User: The target is a MobA-like NTP transferase domain-containing protein from Actinomycetota.

Target sequence: MSPTLVIMAGGLGTRFGGDKQLIPVGPGGETFLDLAITDAAESGIHEVLIVARTNLDALLRQHLETQDHSASSIRIAHQDSFGPARSKPWGTGHAVLCAAAESSGSLVVLNADDYYGTGGSALAAEGLSGDDEERAVLVAYELEGTLSPDGLVSRGVCELEGGHLVGLVETHGIRKVGGQIHAEDPPGRLDPVTPVSMNLWGLPRRVLDQLDRQWSDFHSANSDDKDIEFLLPEAIEQQRARGLVIVDVVRSGESWMGITNPEDLAVARRAFAGGL

Starting minibinder: SEALEAQEKLAKYVRNSKKEAVELLKELYKEFSGDEDVDEKELEKNMKEVYKAMKKWEEGEEKDLEKVVKAMKKNGLPDDMIFFLFEVLMKLQ

Computed backbone of the complex, before any changes:
């Protein structure tokens, strides 16, 4: 059974004053979300679930009508209607649970505003192709390709043994200075090819069931907090550290791209000018 | 939606009416920035420069998106407004 592609779009805005919008990068108005859907379909992943806020729904449907996604079954789930209400979304772990509630198989999860290469979701799905409900997949990217030219980034640095994760270390204050990459916390130099998480996961149902129990505990402990987030990488690392999951890390040979600042627009447009 | 209508309206004004385009850019700036203490003279000057960059793009005189984005940043547009206007630039092609 092919997994469902889950596109996390909870941070996208729909009105004036929103800073995350559907960004057309291709000559036919294709956004990174469209590229993810098309690339997944070419790899045999035809079920798509977009997790968004309710106020984005109409814009998403209008946009999707301009694109040819006839090879895919696309649904929209509303994160702000799932579970306990809060004005700020509860985080990426909660977004995944929203999707899990409306699906029955394994999930391939990625961000709506990132580009993972044409093979990113296929790598996650291939890692799930066994019947092992205790194995998750993390598709890792090379650190250097994820850096910001104008500032510091935080990245989940993968520590590996034999192709599986033995630590996922959230590393802060990363920047390239004088041809070398340094981090502030934990402090040190990082190799340009260091594998990092960009939140592209393959998740079997058992891992999702464990995530739901973690969410229940998290919400019970933090129900009155307006800002704390239940984050997917942290939750999966907790499962791994307790021996509840083995995370297989698959290194992508492709470049990751994100649109964080307006300067990224020109880079993205040049990258996709030749068509899709 | 209100965003799509505003984008279509601005594209029309960039093609046909500098005065209306500049006035709409000023309205959008106030909406995106939330800044009520705006120097109206400076705002109009800056939005005229943004209009010029968008007009050069519309006419095909400027084909480098990076230069248009730089002009927008130089004239004080917040990032979310620049992303909003990117859709207008695509409509103007």
């Amino acid at each position: 059974m092919s997994p469902t592609l889950v596109i996390m779009a909870g941070g996208l805005g729909t009105r004036f004053g929103g800073d995350k919008q559907l960004i057309p990068v291709g000559p036919g108005g294709e956004t990174f979300l469209d590229l993810a859907i098309t690339d997944a379909a070419e790899s045999g992943i035809h079920e798509v679930l977009i997790v968004a806020r309710t106020n984005l729904d109409a814009l998403l449907r209008q946009h999707l009508e301009t694109q040819d996604h006839s090879a895919s079954s696309i649904r929209i789930a509303h994160q702000d209607s799932f579970g306990p209400a809060r004005s700020k979304p509860w985080g990426t772990g909660h977004a995944v649970l929203c999707a899990a509630a409306e699906s029955s198989g394994s999930l391939v999860v990625l961000n709506a505003d990132d580009y993972y290469g044409t093979g990113g979701s296929a790598l996650a799905a291939e890692g799930l192709s066994g019947d092992d409900e205790e194995r998750a997949v993390l598709v890792a990217y090379e650190l250097e390709g994820t850096l910001s030219p104008d500032g510091l980034v935080s990245r989940g640095v993968c520590e590996l043994e034999g192709g599986h994760l033995v630590g996922l270390v959230e590393t802060h204050g990363i920047r390239k200075v004088g041809g070398q990459i340094h981090a502030e916390d934990p402090p040190g130099r990082l190799d340009p090819v260091t594998p990092v998480s960009m939140n592209l996961w393959g998740l079997p149902r058992r891992v999702l069931d464990q995530l739901d129990r973690q969410w229940s505990d998290f919400h019970s402990a933090n129900s009155d907090d307006k800002d704390i987030e239940f984050l997917l990488p942290e939750a999966i690392e907790q499962q791994r550290a307790r021996g509840l999951v083995i995370v297989d890390v698959v290194r992508s040979g492709e470049s990751w791209m994100g649109i964080t600042n307006p300067e990224d627009l020109a880079v993205a447009r040049r990258a996709f000018a030749g068509g899709l | 939606s209100e965003a799509l209508e505003a984008q279509e309206k601005l594209a029309k004004y960039v093609r046909n009416s500098k005065k209306e385009a500049v006035e709409l850019l000023k309205e959008l700036y106030k909406e995106f920035s939330g800044d009520e203490d705006v120097d109206e003279k400076e705002l109009e000057k800056n939005m005229k420069e943004v209009y010029k960059a968008m007009k050069k793009w519309e006419e095909g005189e400027e084909k480098d998106l990076e230069k248009v984005v730089k002009a927008m940043k130089k004239n004080g547009l917040p990032d979310d407004m620049i992303f909003f206007l990117f859709e207008v630039l695509m409509k103007l092609q």

Model: All structures and binding effects here are computed predictions rather than measurements.

User: What happens when binder Val69, in helix 4, goes to Phe?

Model: Computed binding stays about level. Valine contacts target Pro262, and the ring adds Leu265 and Ala266. However, binder Leu65 loses those same two partners, which may cancel the gain. The starting design remains the template, which changes only when a step improves on it.

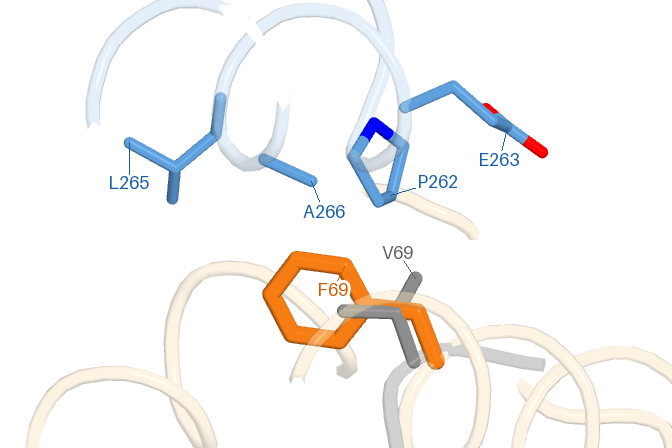
Val69 to Phe, with the old side chain gray, the new one orange, and target Pro262, Leu265 and Ala266 blue. The close-ups each come from a single predicted structure, whose polar contacts are dashed; the text goes by what most predictions agree on, which may be fewer bonds.

User: And Phe83 to Met, in helix 5?

Model: Computed binding goes down sharply. The ring nestles among target Ile23, Ile259, Asn261, Pro262 and Leu265, whereas the methionine variant cannot be placed reliably. A flexible chain probably fills this pocket less well than an aromatic ring.

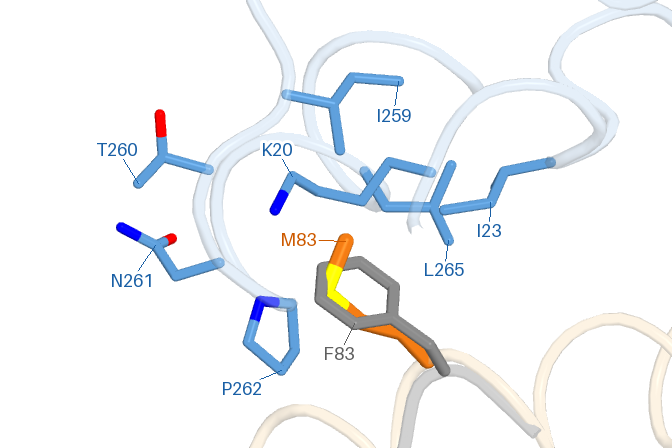
Phe83 to Met, among target Ile23, Ile259, Pro262 and Leu265.

User: What about Phe86 to Leu, a turn further along?

Model: That takes computed binding down. Phe86 lies against target Ile23, Pro24, Leu265 and Arg269. With leucine the binding arrangement is uncertain, so the contacts cannot show what is lost.

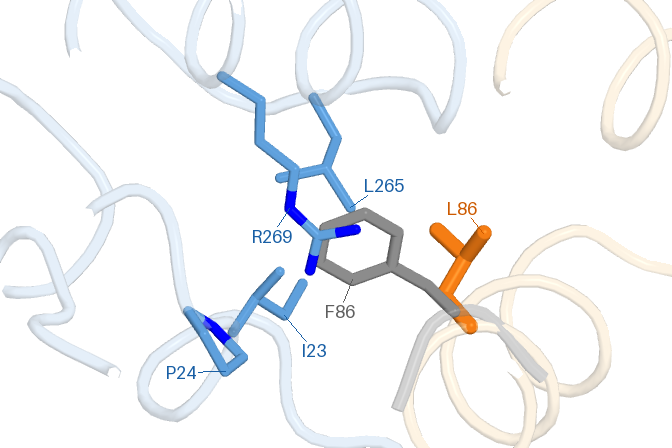
Phe86 to Leu, beside target Ile23, Pro24, Leu265 and Arg269.

User: Suppose Leu4 to Phe, in helix 1, comes with Phe83 to Tyr?

Model: Computed binding hardly moves, so neither is kept. Leu4 only grazes target Leu59 and Gln62, while Phe4 rests on Gln62. Tyr83 retains the old ring's partners and adds target Gly18 and Lys20. The pocket seems to accept another aromatic ring, though the mutations could be offsetting each other.

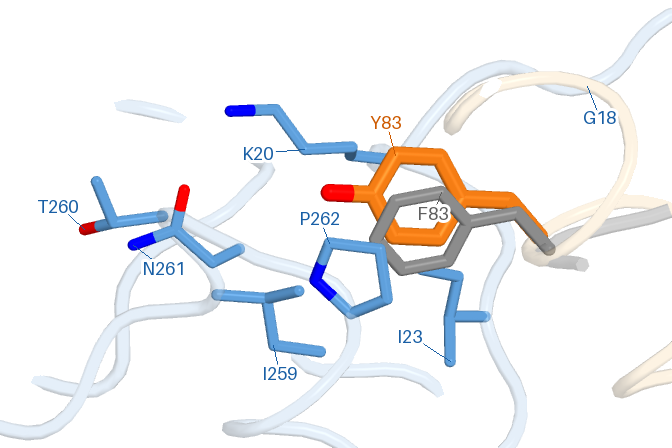
Phe83 to Tyr, with target Gly18, Lys20, Ile23 and Pro262.

User: How does Val69 to Ile fare?

Model: Computed binding goes up, and Ile69 enters the template. It keeps valine's contact with target Pro262 and also reaches Leu265. One extra carbon appears to improve the hydrophobic fit without costing binder Leu65 its contacts, as phenylalanine does.

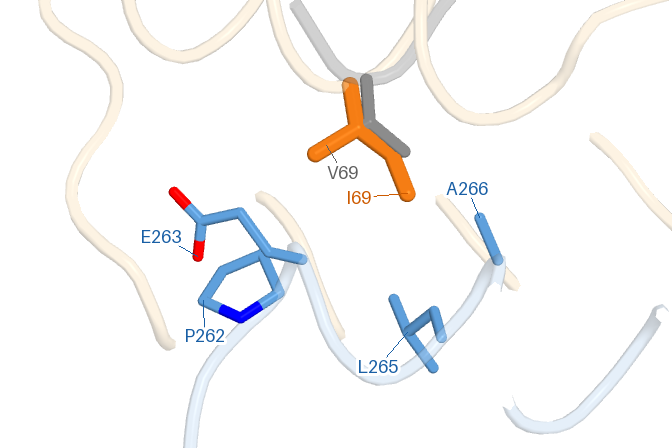
Val69 to Ile, near target Pro262 and Leu265.

User: And Glu66 to Leu, also in helix 4?

Model: Up goes computed binding again, so the template now carries Leu66 and Ile69. Glutamate touches target Ala266 and forms a salt bridge with Arg270. Leucine gives up the bridge and lies against target Glu263 and Ala266. Covering this helix surface may be worth more than the charge pair.

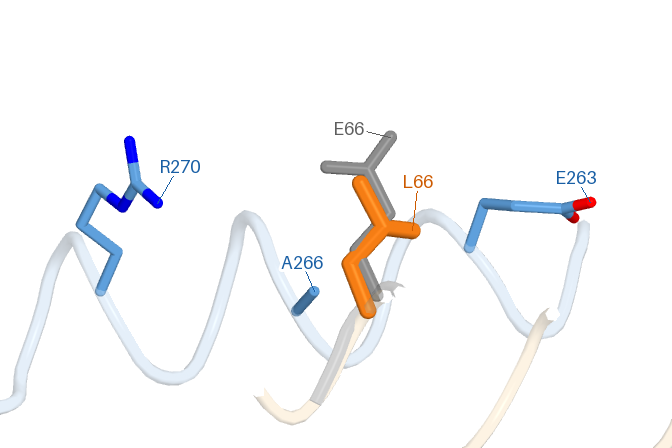
Glu66 to Leu, facing target Glu263, Ala266 and Arg270.

User: What does Phe86 to Glu do?

Model: It sends computed binding far down. Glutamate touches target Pro262 and Leu265 but loses the ring's contacts with Ile23, Pro24 and Arg269. Binder Glu87 gains a salt bridge to target Arg269, while binder Glu2 loses its bridge to Arg15. Placing a charge against nonpolar side chains is probably costly.

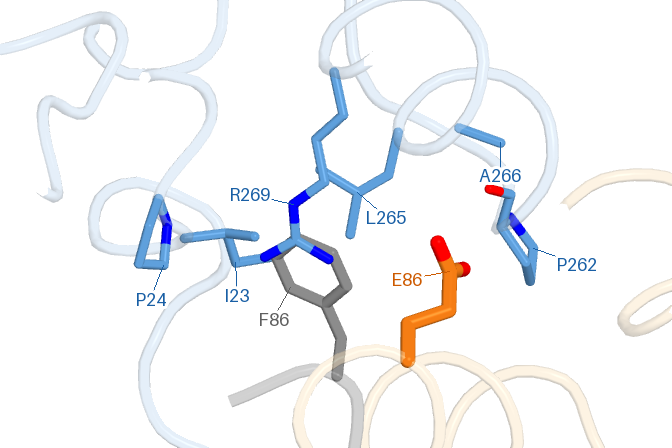
Phe86 to Glu, with target Ile23, Pro262, Leu265 and Arg269.

User: How about Asp80 to Tyr, in helix 5?

Model: Computed binding goes down. Aspartate merely brushes target Gly17 and Gly18, and tyrosine has similarly faint contact with Leu12 and Gly18. These contacts do not explain the drop.

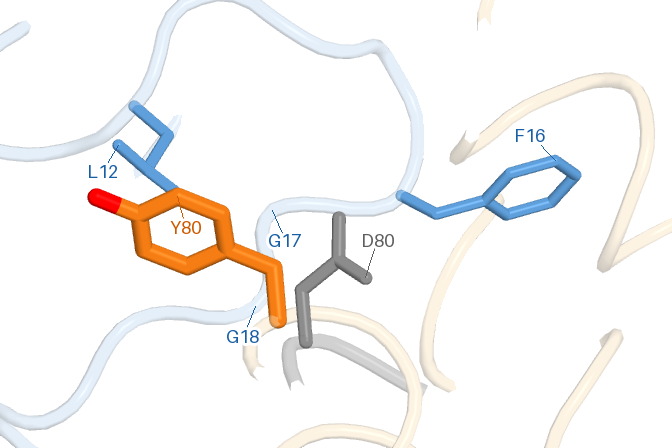
Asp80 to Tyr, near target Leu12, Gly17 and Gly18.

User: And Phe86 to Met?

Model: There is little change in computed binding, and the template keeps Phe86. Methionine stays on target Leu265, trades Ile23 and Pro24 for Pro262 and Ala266, and makes a backbone hydrogen bond with Arg269. Binder Glu87 also gains a salt bridge to that arginine. The new contacts plausibly balance the lost ones.

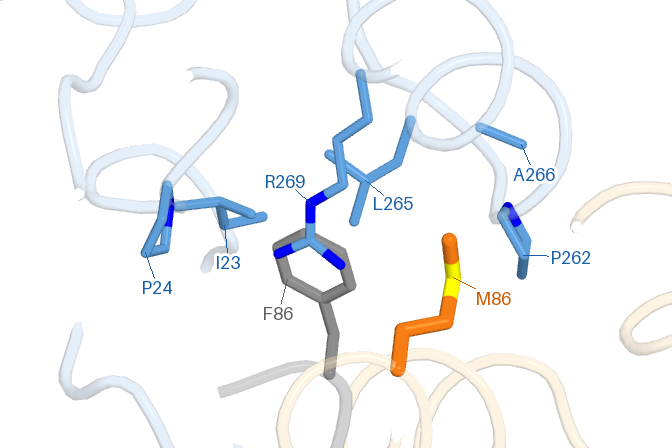
Phe86 to Met, beside target Pro262, Leu265, Ala266 and Arg269.

User: What if a step combines Ile69 to Val with Glu87 to Gly, in helix 5?

Model: Computed binding goes down steeply. Valine keeps target Pro262 and Glu263 but no longer reaches Leu265. Glu87 only skims the target loop from Gln21 to Pro24, and glycine makes no lasting contact. The reversal undoes an earlier gain, and glycine may also loosen the helix.

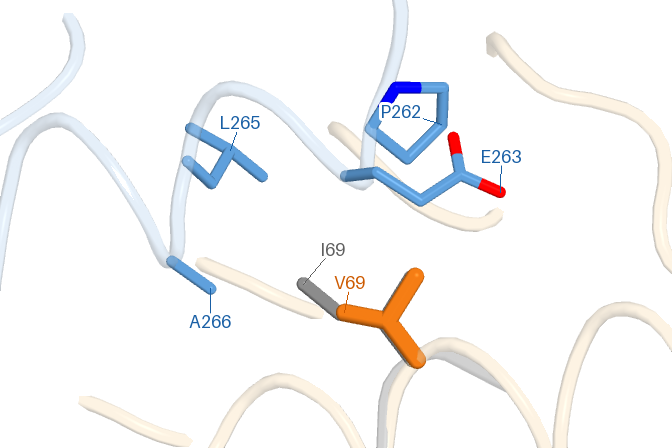
Ile69 to Val, near target Pro262, Glu263 and Leu265.

User: And Leu66 to Glu together with Met90 to Tyr, in helix 5?

Model: The pair brings computed binding down. Glu66 regains its bridge to target Arg270 but loses Glu263. Met90 rests on target Arg269, whereas tyrosine lies against Pro24 and Gly29 and hydrogen bonds to the backbone of Gly26, Pro27 and Gly29. Losing Leu66 could account for the decline, so tyrosine's own effect is unclear.

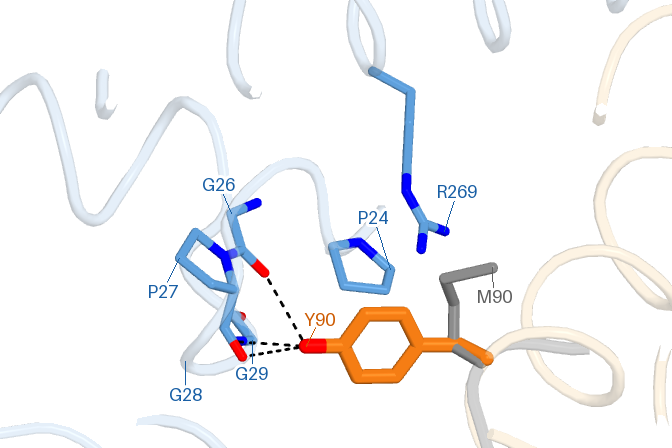
Met90 to Tyr, with target Pro24, Gly26, Pro27, Gly29 and Arg269.

User: What comes of Lys73 to Asp, in helix 4?

Model: Computed binding goes down a long way. Lysine lies along target Glu263 and forms a salt bridge with it, while aspartate holds no stable contact. The mutation removes an attraction and probably introduces repulsion between two acids.

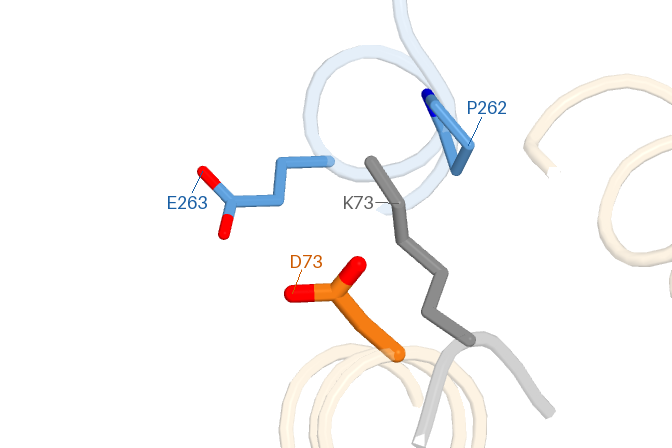
Lys73 to Asp, opposite target Pro262 and Glu263.

User: And Ile69 to Trp?

Model: Down goes computed binding, by a wide margin. Isoleucine fits against target Pro262, Glu263 and Leu265, but tryptophan yields no dependable model of the complex. Since phenylalanine is tolerated in the starting design, the double ring may exceed the available room.

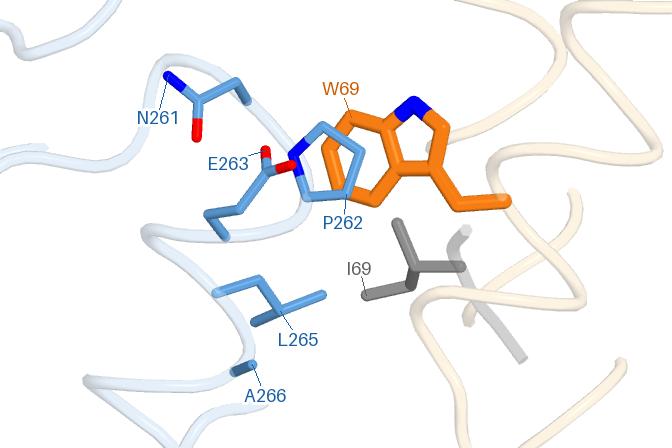
Ile69 to Trp, beside target Pro262, Glu263 and Leu265.

User: What about Glu2 to Met, in helix 1, plus Lys73 to Ser?

Model: Together they push computed binding far down. Met2 gives up the salt bridge to target Arg15 and only grazes Phe16, and binder Glu31 loses its own bridge to that arginine. Ser73 lets go of target Glu263. Losing charge pairs at both sites is the likely cause, though their shares cannot be separated.

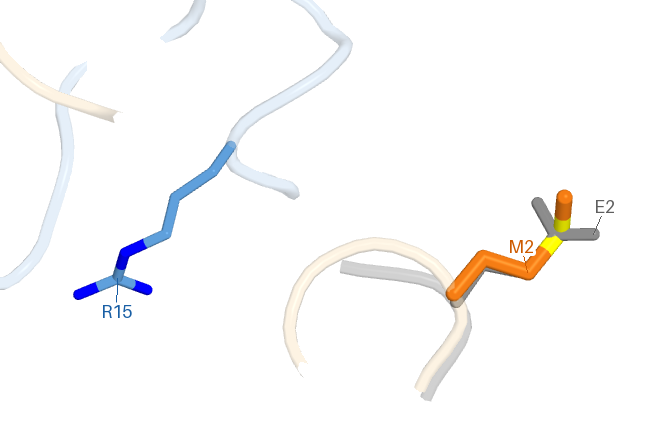
Glu2 to Met, next to target Arg15.

User: And Leu28 to Arg, in helix 2, with Ile82 to Ser, in helix 5?

Model: Computed binding goes down heavily. Leu28 normally touches target Phe16, and Ile82 touches target Pro262. With both replaced, the binder finds no convincing placement. Polar side chains presumably suit these nonpolar partners poorly, but either mutation could dominate.

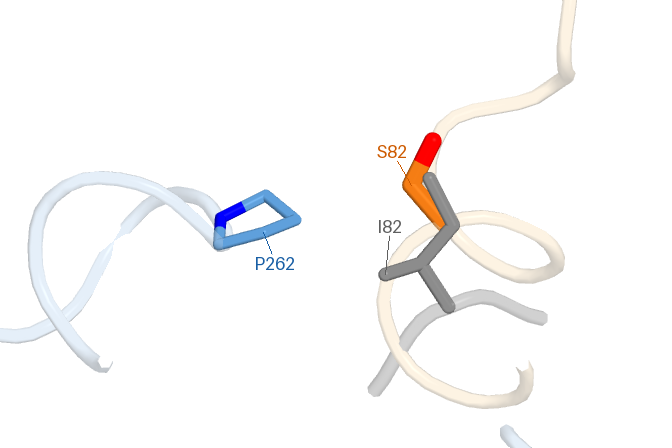
Ile82 to Ser, next to target Pro262.

User: How do Lys73 to Thr and Glu87 to Leu do together?

Model: This step drives computed binding sharply down and leaves the binder's position uncertain. Threonine cannot replace lysine's salt bridge to target Glu263, while Glu87 has only light contact with the target's Gln21 to Pro24 loop to lose. The other results at position 73 point toward the missing lysine, without clearing leucine.

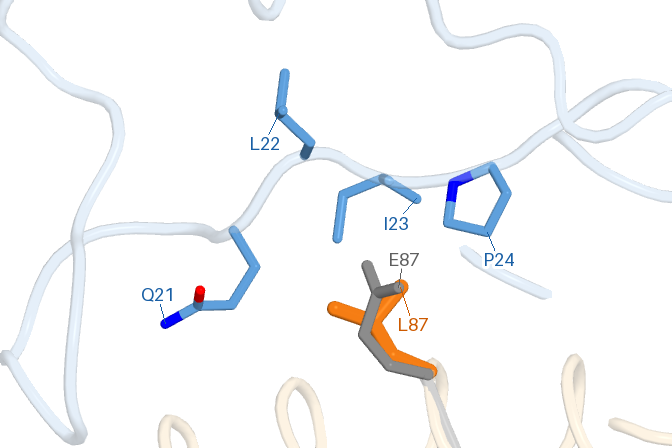
Glu87 to Leu, overlaid on the template's pose, by target Gln21, Leu22, Ile23 and Pro24.

User: And Phe86 to Ala with Glu87 to Trp?

Model: Computed binding goes up, and both mutations join the template. Alanine surrenders the ring's contacts with target Ile23, Pro24 and Arg269 and just brushes Leu265. Tryptophan settles onto target Ile23, which glutamate only skims. Binder Ile69 and Phe83 both lose target Leu265. Shrinking one side chain may make room for its large neighbor, but neither mutation is tested alone, and the contacts do not fully explain the gain.

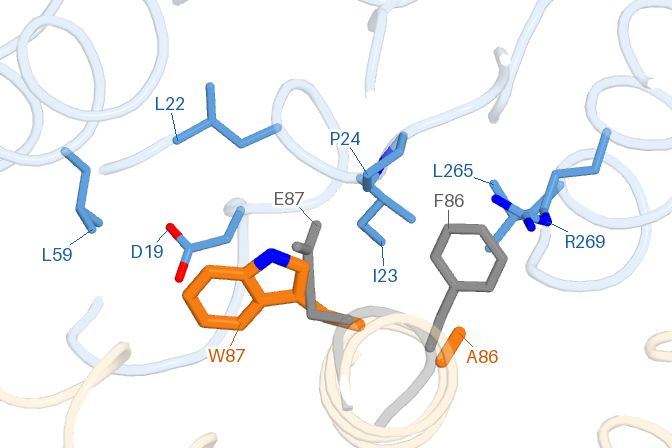
Phe86 to Ala and Glu87 to Trp, with target Ile23, Pro24, Leu265 and Arg269.

User: Which design is best overall, and what does this target want?

Model: The best carries Glu66 to Leu, Val69 to Ile, Phe86 to Ala and Glu87 to Trp. Its computed binding is far above that of the start, and its interface is predicted with confidence.

Final sequence: SEALEAQEKLAKYVRNSKKEAVELLKELYKEFSGDEDVDEKELEKNMKEVYKAMKKWEEGEEKDLLKVIKAMKKNGLPDDMIFFLAWVLMKLQ

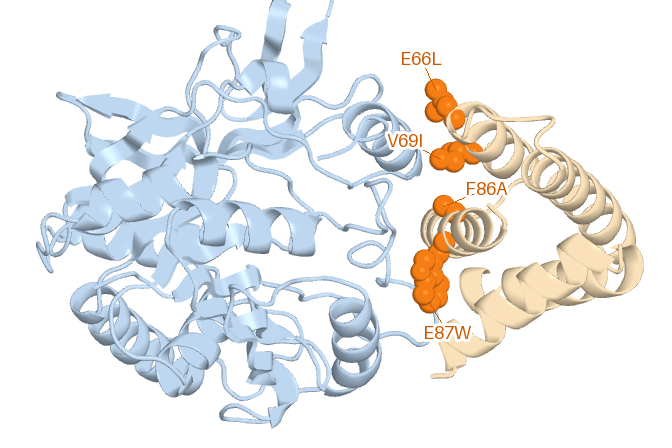
The final complex, with the target pale blue, the binder pale orange and the side chains that differ from the start as orange spheres.

The predictions favor a hydrophobic face against the target helix from Pro262 to Ala266, with leucine at binder position 66 and isoleucine at 69, supported by Leu65 and Ile82. They also favor an aromatic ring at 83, between target Ile23 and Pro262. At 86, phenylalanine and methionine fare similarly, while alanine paired with Trp87 does better. Target Phe16 meets a second nonpolar patch, including binder Ala6, Phe32 and Phe84.

Around these patches, the models favor complementary charges, most clearly binder Lys73 against target Glu263. Binder Glu2 and Glu31 also pair with target Arg15, and binder Asp64 with target Arg270.

The predictions argue against tryptophan at 69, aspartate at 73, tyrosine at 80, methionine at 83, and leucine or glutamate at 86. Less directly, the paired mutations warn against glycine at 87 and polar replacements at 28 and 82.